A methionine on a helix, next to a loop that carries a proline, marks this site on a UPF0033 domain-containing protein from Planctomycetota. Lysines lie farther along the helix, and a β-strand runs nearby. The binder is a nanobody, numbered sequentially along its chain. All structures and outcomes here are computed, with no affinity measurements to support them.

Target: MSEKIKEIDLTGLKCPMPIVQLAKLMKQLDAGDEFTAFADDPAFCLDVEAWCNKTGHELLELQNDEKRLIAVIKKKEQ

Starting nanobody: QVQLQESGGGLVQAGGSLRLSCAASGQTFDIDFMGWFRQAPGKEREFVALIDFDDDEPYYADSVQGRFTISRDNAETTVYLQMNSLKPEDTAVYYCAAEGITKSSKYIVYLYWGQGTQVTVSS

Folding the sequences together gives this model.
Amino acid sequence: MSEKIKEIDLTGLKCPMPIVQLAKLMKQLDAGDEFTAFADDPAFCLDVEAWCNKTGHELLELQNDEKRLIAVIKKKEQ
Amino acid sequence: QVQLQESGGGLVQAGGSLRLSCAASGQTFDIDFMGWFRQAPGKEREFVALIDFDDDEPYYADSVQGRFTISRDNAETTVYLQMNSLKPEDTAVYYCAAEGITKSSKYIVYLYWGQGTQVTVSS
Repeated sequence: MSEKIKEIDLTGLKCPMPIVQLAKLMKQLDAGDEFTAFADDPAFCLDVEAWCNKTGHELLELQNDEKRLIAVIKKKEQ
Repeated sequence: QVQLQESGGGLVQAGGSLRLSCAASGQTFDIDFMGWFRQAPGKEREFVALIDFDDDEPYYADSVQGRFTISRDNAETTVYLQMNSLKPEDTAVYYCAAEGITKSSKYIVYLYWGQGTQVTVSS
């Protein structure tokens, strides 16, 4: 039974590993799929925004709580 | 758990070469990336190179692109960093890193570090 991923926990990773992992995850997703990524590298905020802008994936939410960064991302259509 | 053992560090003149090795042992089945970071005195640990274990695709920091080559042994969980055209600014402790991933309904990524090996490049 295959399950569609909803979340990926990237805490503990340093630039560029969070973005490299997201790019790899995108190969396993269908267009329009949404998932939540957690990270704690301070660079992730800027890196994920830049990456979504470059690739065309939608950054639906980017929040910072006391412990981590939370990004909700939708794989681009097409 | 994964244990990482680096080797190959040392002192070399500018323009020279060194080859670092990192052997992983333990629960290595879930490792999907291995690579190298480095830390010079008074600086943050910075990315050097990674290799994707699924397709052997390498990734390099801009500062080492074209001079360093990451590779791995297909039969062993061992990665190598060939460092050519070394410069004094490459002086740092080089840390092996391994990234494992648990893939279920939630992907969990975890990172292991080696103890580090000193690379010193004299001018």

In the starting model, the binder's CDR3 pairs with the target strand through backbone hydrogen bonds to E7 and D9. Binder F37, L50, E99 and L111 surround the target's methionine, M17, while binder D52 and D54 form salt bridges with target K24. Each candidate is made from, and compared with, the working design, the best so far. All substitutions are in the binder.

The first candidate changes E to T at position 99, in CDR3, and comes out behind in the prediction. Threonine keeps the hydrogen bond to target Q21 but loses glutamate's packing against L13, M17 and Q21. Binder D32 also gives up its hydrogen bond to Q21. The shorter side chain may cover this patch less well in the starting context.

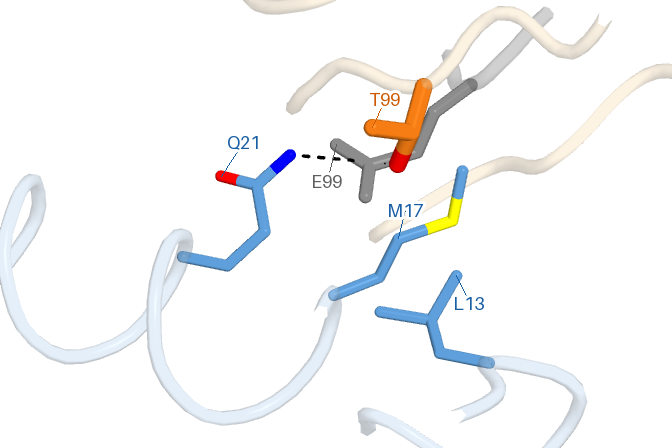
E to T at position 99 near target L13, M17 and Q21, with the old side chain gray, the new one orange and target residues blue. Throughout, dashed lines are the polar contacts of just the one model drawn; some don't hold up in repeat predictions, and the text doesn't count them.

With I to V at position 101, also in CDR3, predicted affinity is much lower, and the model cannot place the binder reliably. I101 only grazes target Q21, so its contacts do not explain the effect of losing one methyl group.

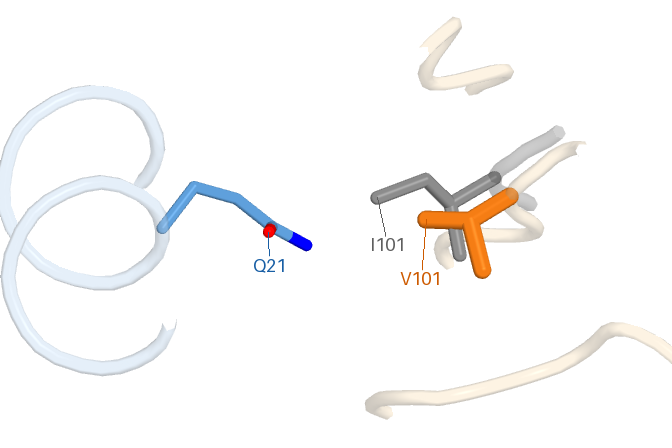
I to V at position 101, beside target Q21.

Pairing D to G at position 54, in CDR2, with K to N at position 106, in CDR3, is strongly disfavored by the calculation. No dependable complex emerges. The pair removes the charges behind two salt bridges, to target K24 and E7 respectively, and either loss could contribute.

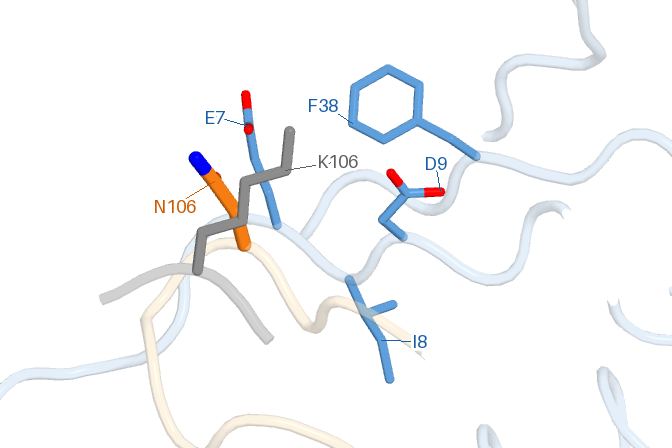
K to N at position 106, overlaid on the earlier pose, with target E7, I8, D9 and F38.

The next candidate combines D to S at position 54, D to N at position 55 and E to P at position 99. It is far less likely to bind, by the model, and its placement is uncertain. Two CDR2 charges disappear near target K24 and K27, and proline cannot supply glutamate's hydrogen bond to Q21. The effects cannot be separated here.

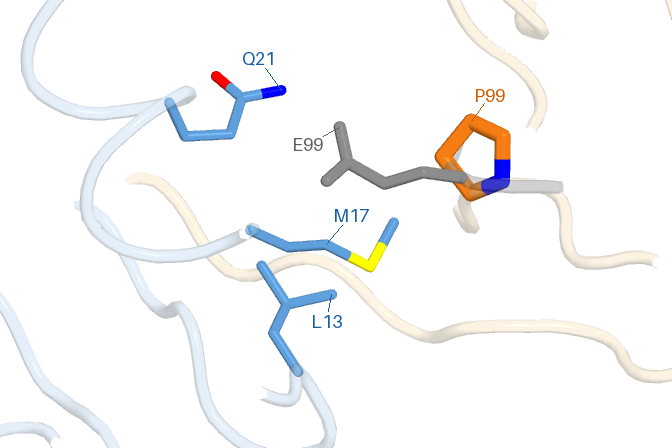
E to P at position 99, overlaid on the earlier pose, with target L13, M17 and Q21.

S to G at position 105, in CDR3, is expected to hurt considerably and leaves no trustworthy binding geometry. The serine only brushes target E3, I5, K6 and E7. Glycine might loosen the loop just before it pairs with the strand.

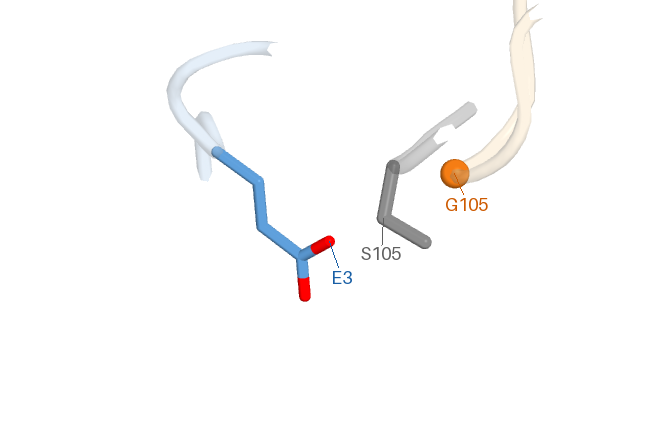
S to G at position 105, overlaid on the earlier pose, with target E3.

Predicted affinity is much lower for D to F at position 32, in CDR1, together with K to Q at position 106. The complex is too uncertain to inspect. Phenylalanine cannot reproduce the hydrogen bond from D32 to target Q21, and glutamine lacks the charge to pair with E7.

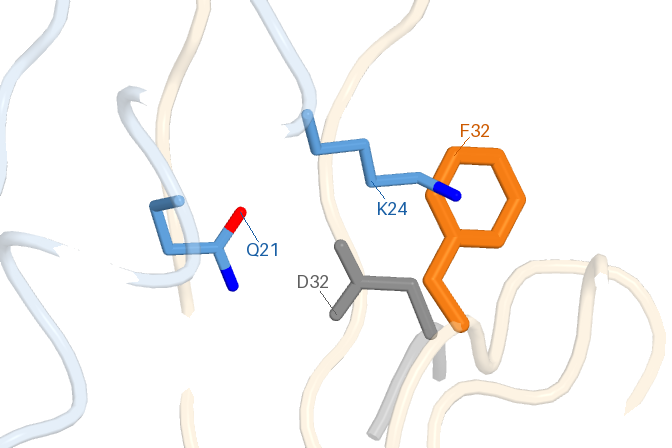
D to F at position 32, with target Q21 and K24.

K to L at position 103, in CDR3, comes out far behind in the prediction, with no settled placement. The lysine makes only glancing contact with target Q28, which offers little explanation.

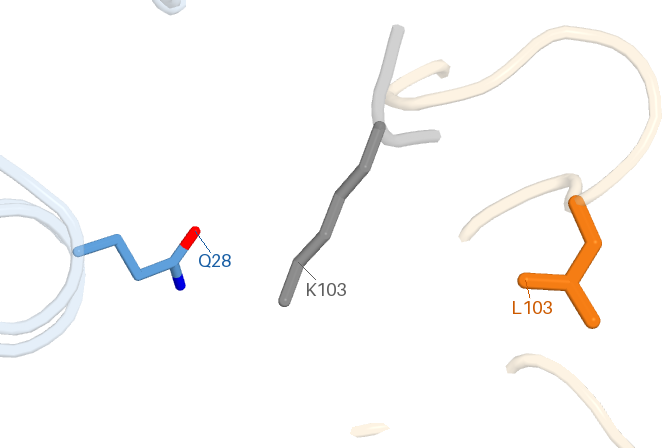
K to L at position 103, overlaid on the earlier pose, with target Q28.

The calculation disfavors Y to G at position 107, in CDR3. The backbone hydrogen bonds to target E7 and D9 survive, but packing against I5, I8 and L25 disappears, along with a hydrogen bond to Q28. Binder I101 gains contact with I8 and S105 pairs with E7, apparently without making up for the missing side chain.

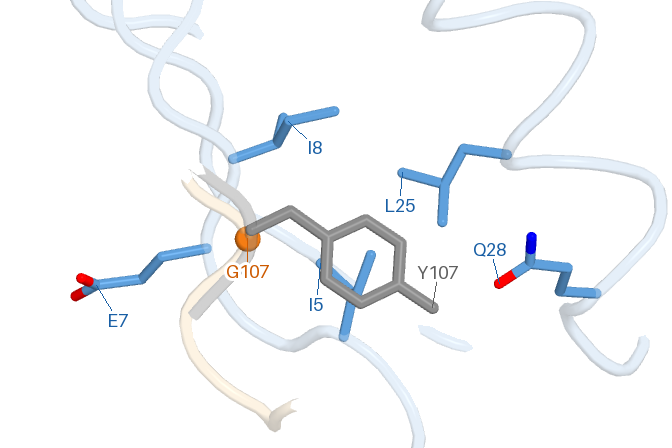
Y to G at position 107, with target I5, E7, I8, L25 and Q28.

A candidate with E to Q at position 99 and S to W at position 105 is much less likely to bind, by the model, which finds no convincing arrangement. It neutralizes a charge near target Q21 and puts a bulky ring beside the start of the strand. Neither substitution can be singled out.

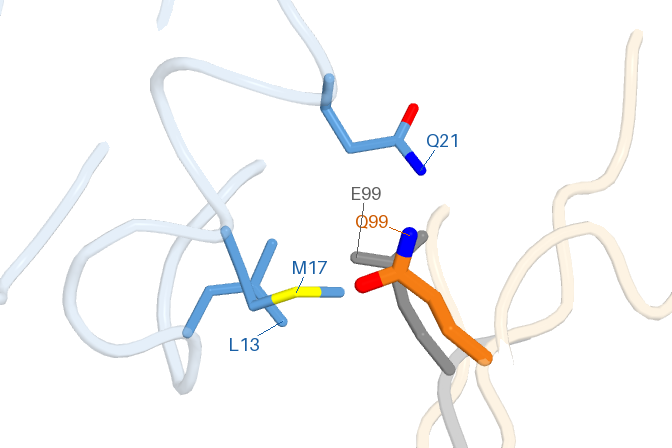
E to Q at position 99, with target L13, M17 and Q21.

Together, D to L at position 54, S to G at position 105 and L to T at position 111 are expected to hurt greatly. The binder's position is again unresolved. The set removes a charge facing target K24 and shrinks a hydrophobic CDR3 side chain against L13 and M17. It also includes the glycine already disfavored alone.

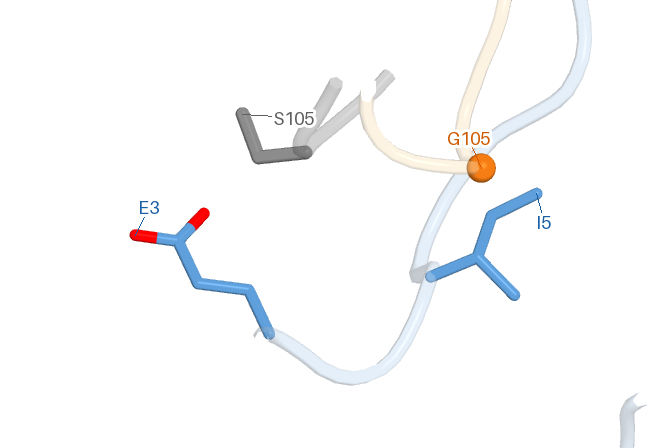
S to G at position 105, overlaid on the earlier pose, with target E3 and I5.

On its own, D to S at position 54 gives much lower predicted affinity and no reliable complex. Serine is short and neutral, so it cannot form aspartate's salt bridge with target K24. That charge pair probably matters, consistent with the results for every combination that removes it.

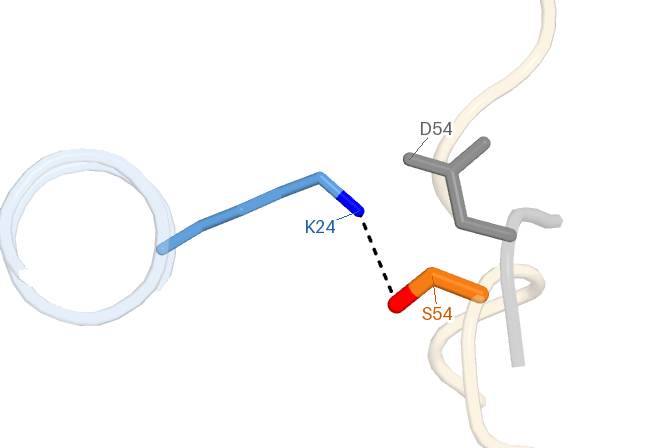
D to S at position 54, with target K24.

K to Y at position 106 with Y to I at position 107 comes out ahead in the prediction and becomes the working design. Y106 exchanges the salt bridge with target E7 for packing along K6 and E7. I107 loses L25 and Q28 but retains I5, I8 and the backbone pairing. Binder S105 adds hydrogen bonds to E3 and the backbone of E7. Both new residues suit β-strands, which may firm up the pairing, although the credit belongs to them jointly.

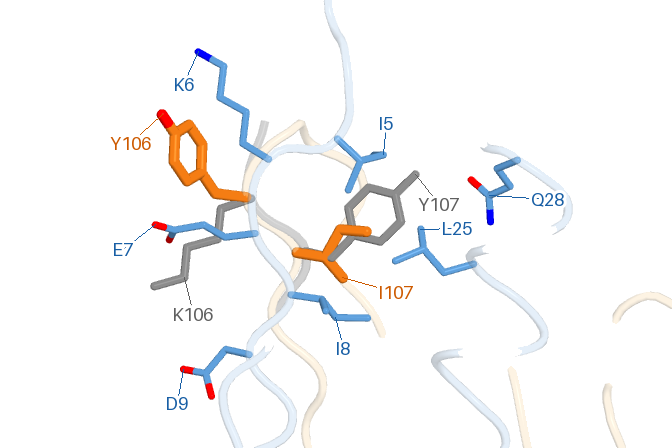
K to Y at position 106 and Y to I at position 107, with target I5 through D9, L25 and Q28.

F to V at position 33, in CDR1, is strongly favored by the calculation and is carried forward. Valine lets go of target V20 but still meets K24. Binder D32 takes up packing against K24 as D54 loses it, and L50 now reaches P16. The smaller side chain may let neighboring residues settle better against the helix.

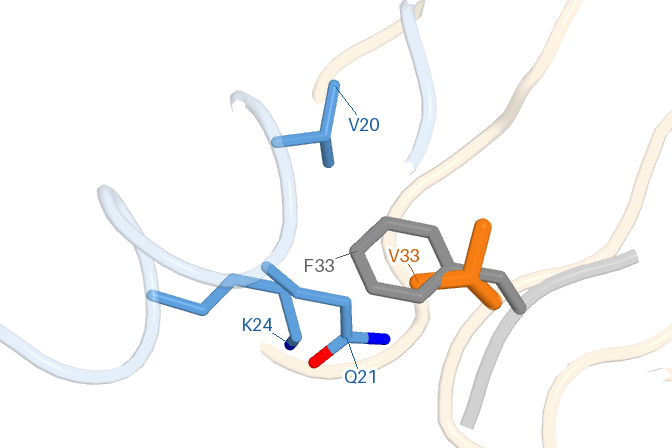
F to V at position 33, with target V20, Q21 and K24.

Predicted affinity is higher with E to T at position 99, I to V at position 101 and S to G at position 104, and all three join the working design. T99 keeps contact with target M17 and the hydrogen bond to Q21, but loses L13. V101 still only skims Q21, while G104 lies lightly against E3 as well as I5. These contacts do not account for the gain. The first two substitutions are each disfavored in the starting design, so their effects appear to depend on the surrounding sequence.

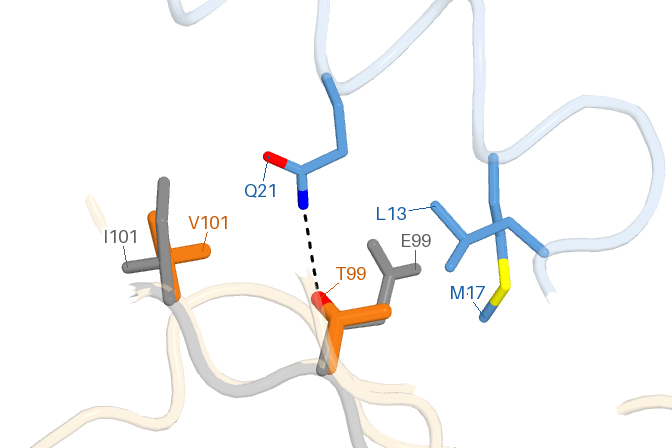
E to T at position 99 and I to V at position 101, with target L13, M17 and Q21.

Combining L to F at position 50, Y to F at position 59 and I to M at position 107 makes the design far less likely to bind, by the model. In CDR2, F50 keeps target M17 but loses P16, and F59 no longer rests steadily against V20. M107 preserves isoleucine's contacts. The visible losses point toward CDR2, though no substitution is isolated.

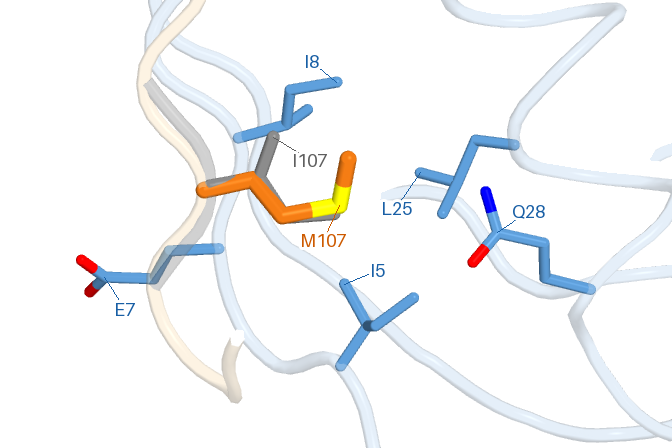
I to M at position 107, with target I5, E7, I8, L25 and Q28.

A candidate carrying Y to W at position 59, A to P at position 97 and T to I at position 99 comes out behind in the prediction. W59 adds target A23 to its contact with V20, P97 presses on M17, and I99 reaches L13 but loses the hydrogen bond to Q21. Elsewhere, binder D52 gains a salt bridge with K27, while F37 and V109 lose contact with K14 and Q21 respectively. The missing hydrogen bond, or backbone strain from proline at the base of CDR3, may outweigh the added packing.

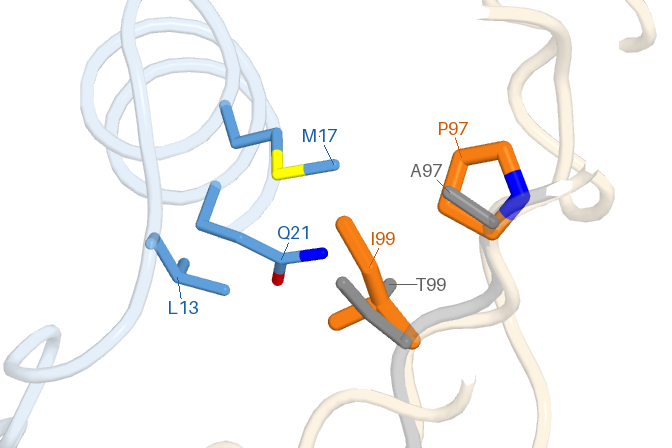
A to P at position 97 and T to I at position 99, with target L13, M17 and Q21.

The best design overall carries V33, T99, V101, G104, Y106 and I107. It comes out far ahead of the start in the prediction, with a confidently modelled interface.

Final nanobody: QVQLQESGGGLVQAGGSLRLSCAASGQTFDIDVMGWFRQAPGKEREFVALIDFDDDEPYYADSVQGRFTISRDNAETTVYLQMNSLKPEDTAVYYCAATGVTKGSYIIVYLYWGQGTQVTVSS

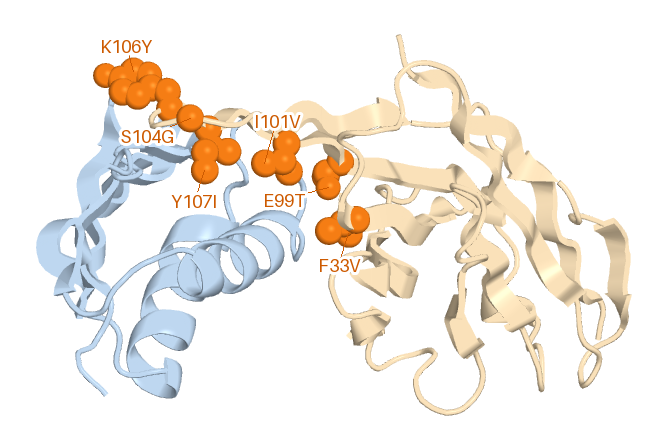
The final complex, with the target pale blue, the binder pale orange and side chains that differ from the start as orange spheres.

Against this target, the predictions favor a CDR3 that pairs its backbone with the strand from K6 to D9, with serine at binder position 105, tyrosine at 106 and hydrophobic side chains at 107 and 109 covering target I5, I8 and L13. Binder F37, F47, L50 and L111 supply a nonpolar surface for target P16 and M17, while Y59 meets V20. Target Q21 takes hydrogen bonds from binder D32 and T99. The target's K24 and K27 are matched by aspartates at binder positions 32, 52, 54 and 55, with the clearest evidence for D54, and valine is favored over phenylalanine at neighboring position 33.

The calculations argue against removing the charge at position 54, placing glycine at 105 or 107, and putting leucine at 103. Combinations that enlarge side chains around the target helix are also disfavored, and substitutions at 99 and 101 need to be judged in the context of the whole binder.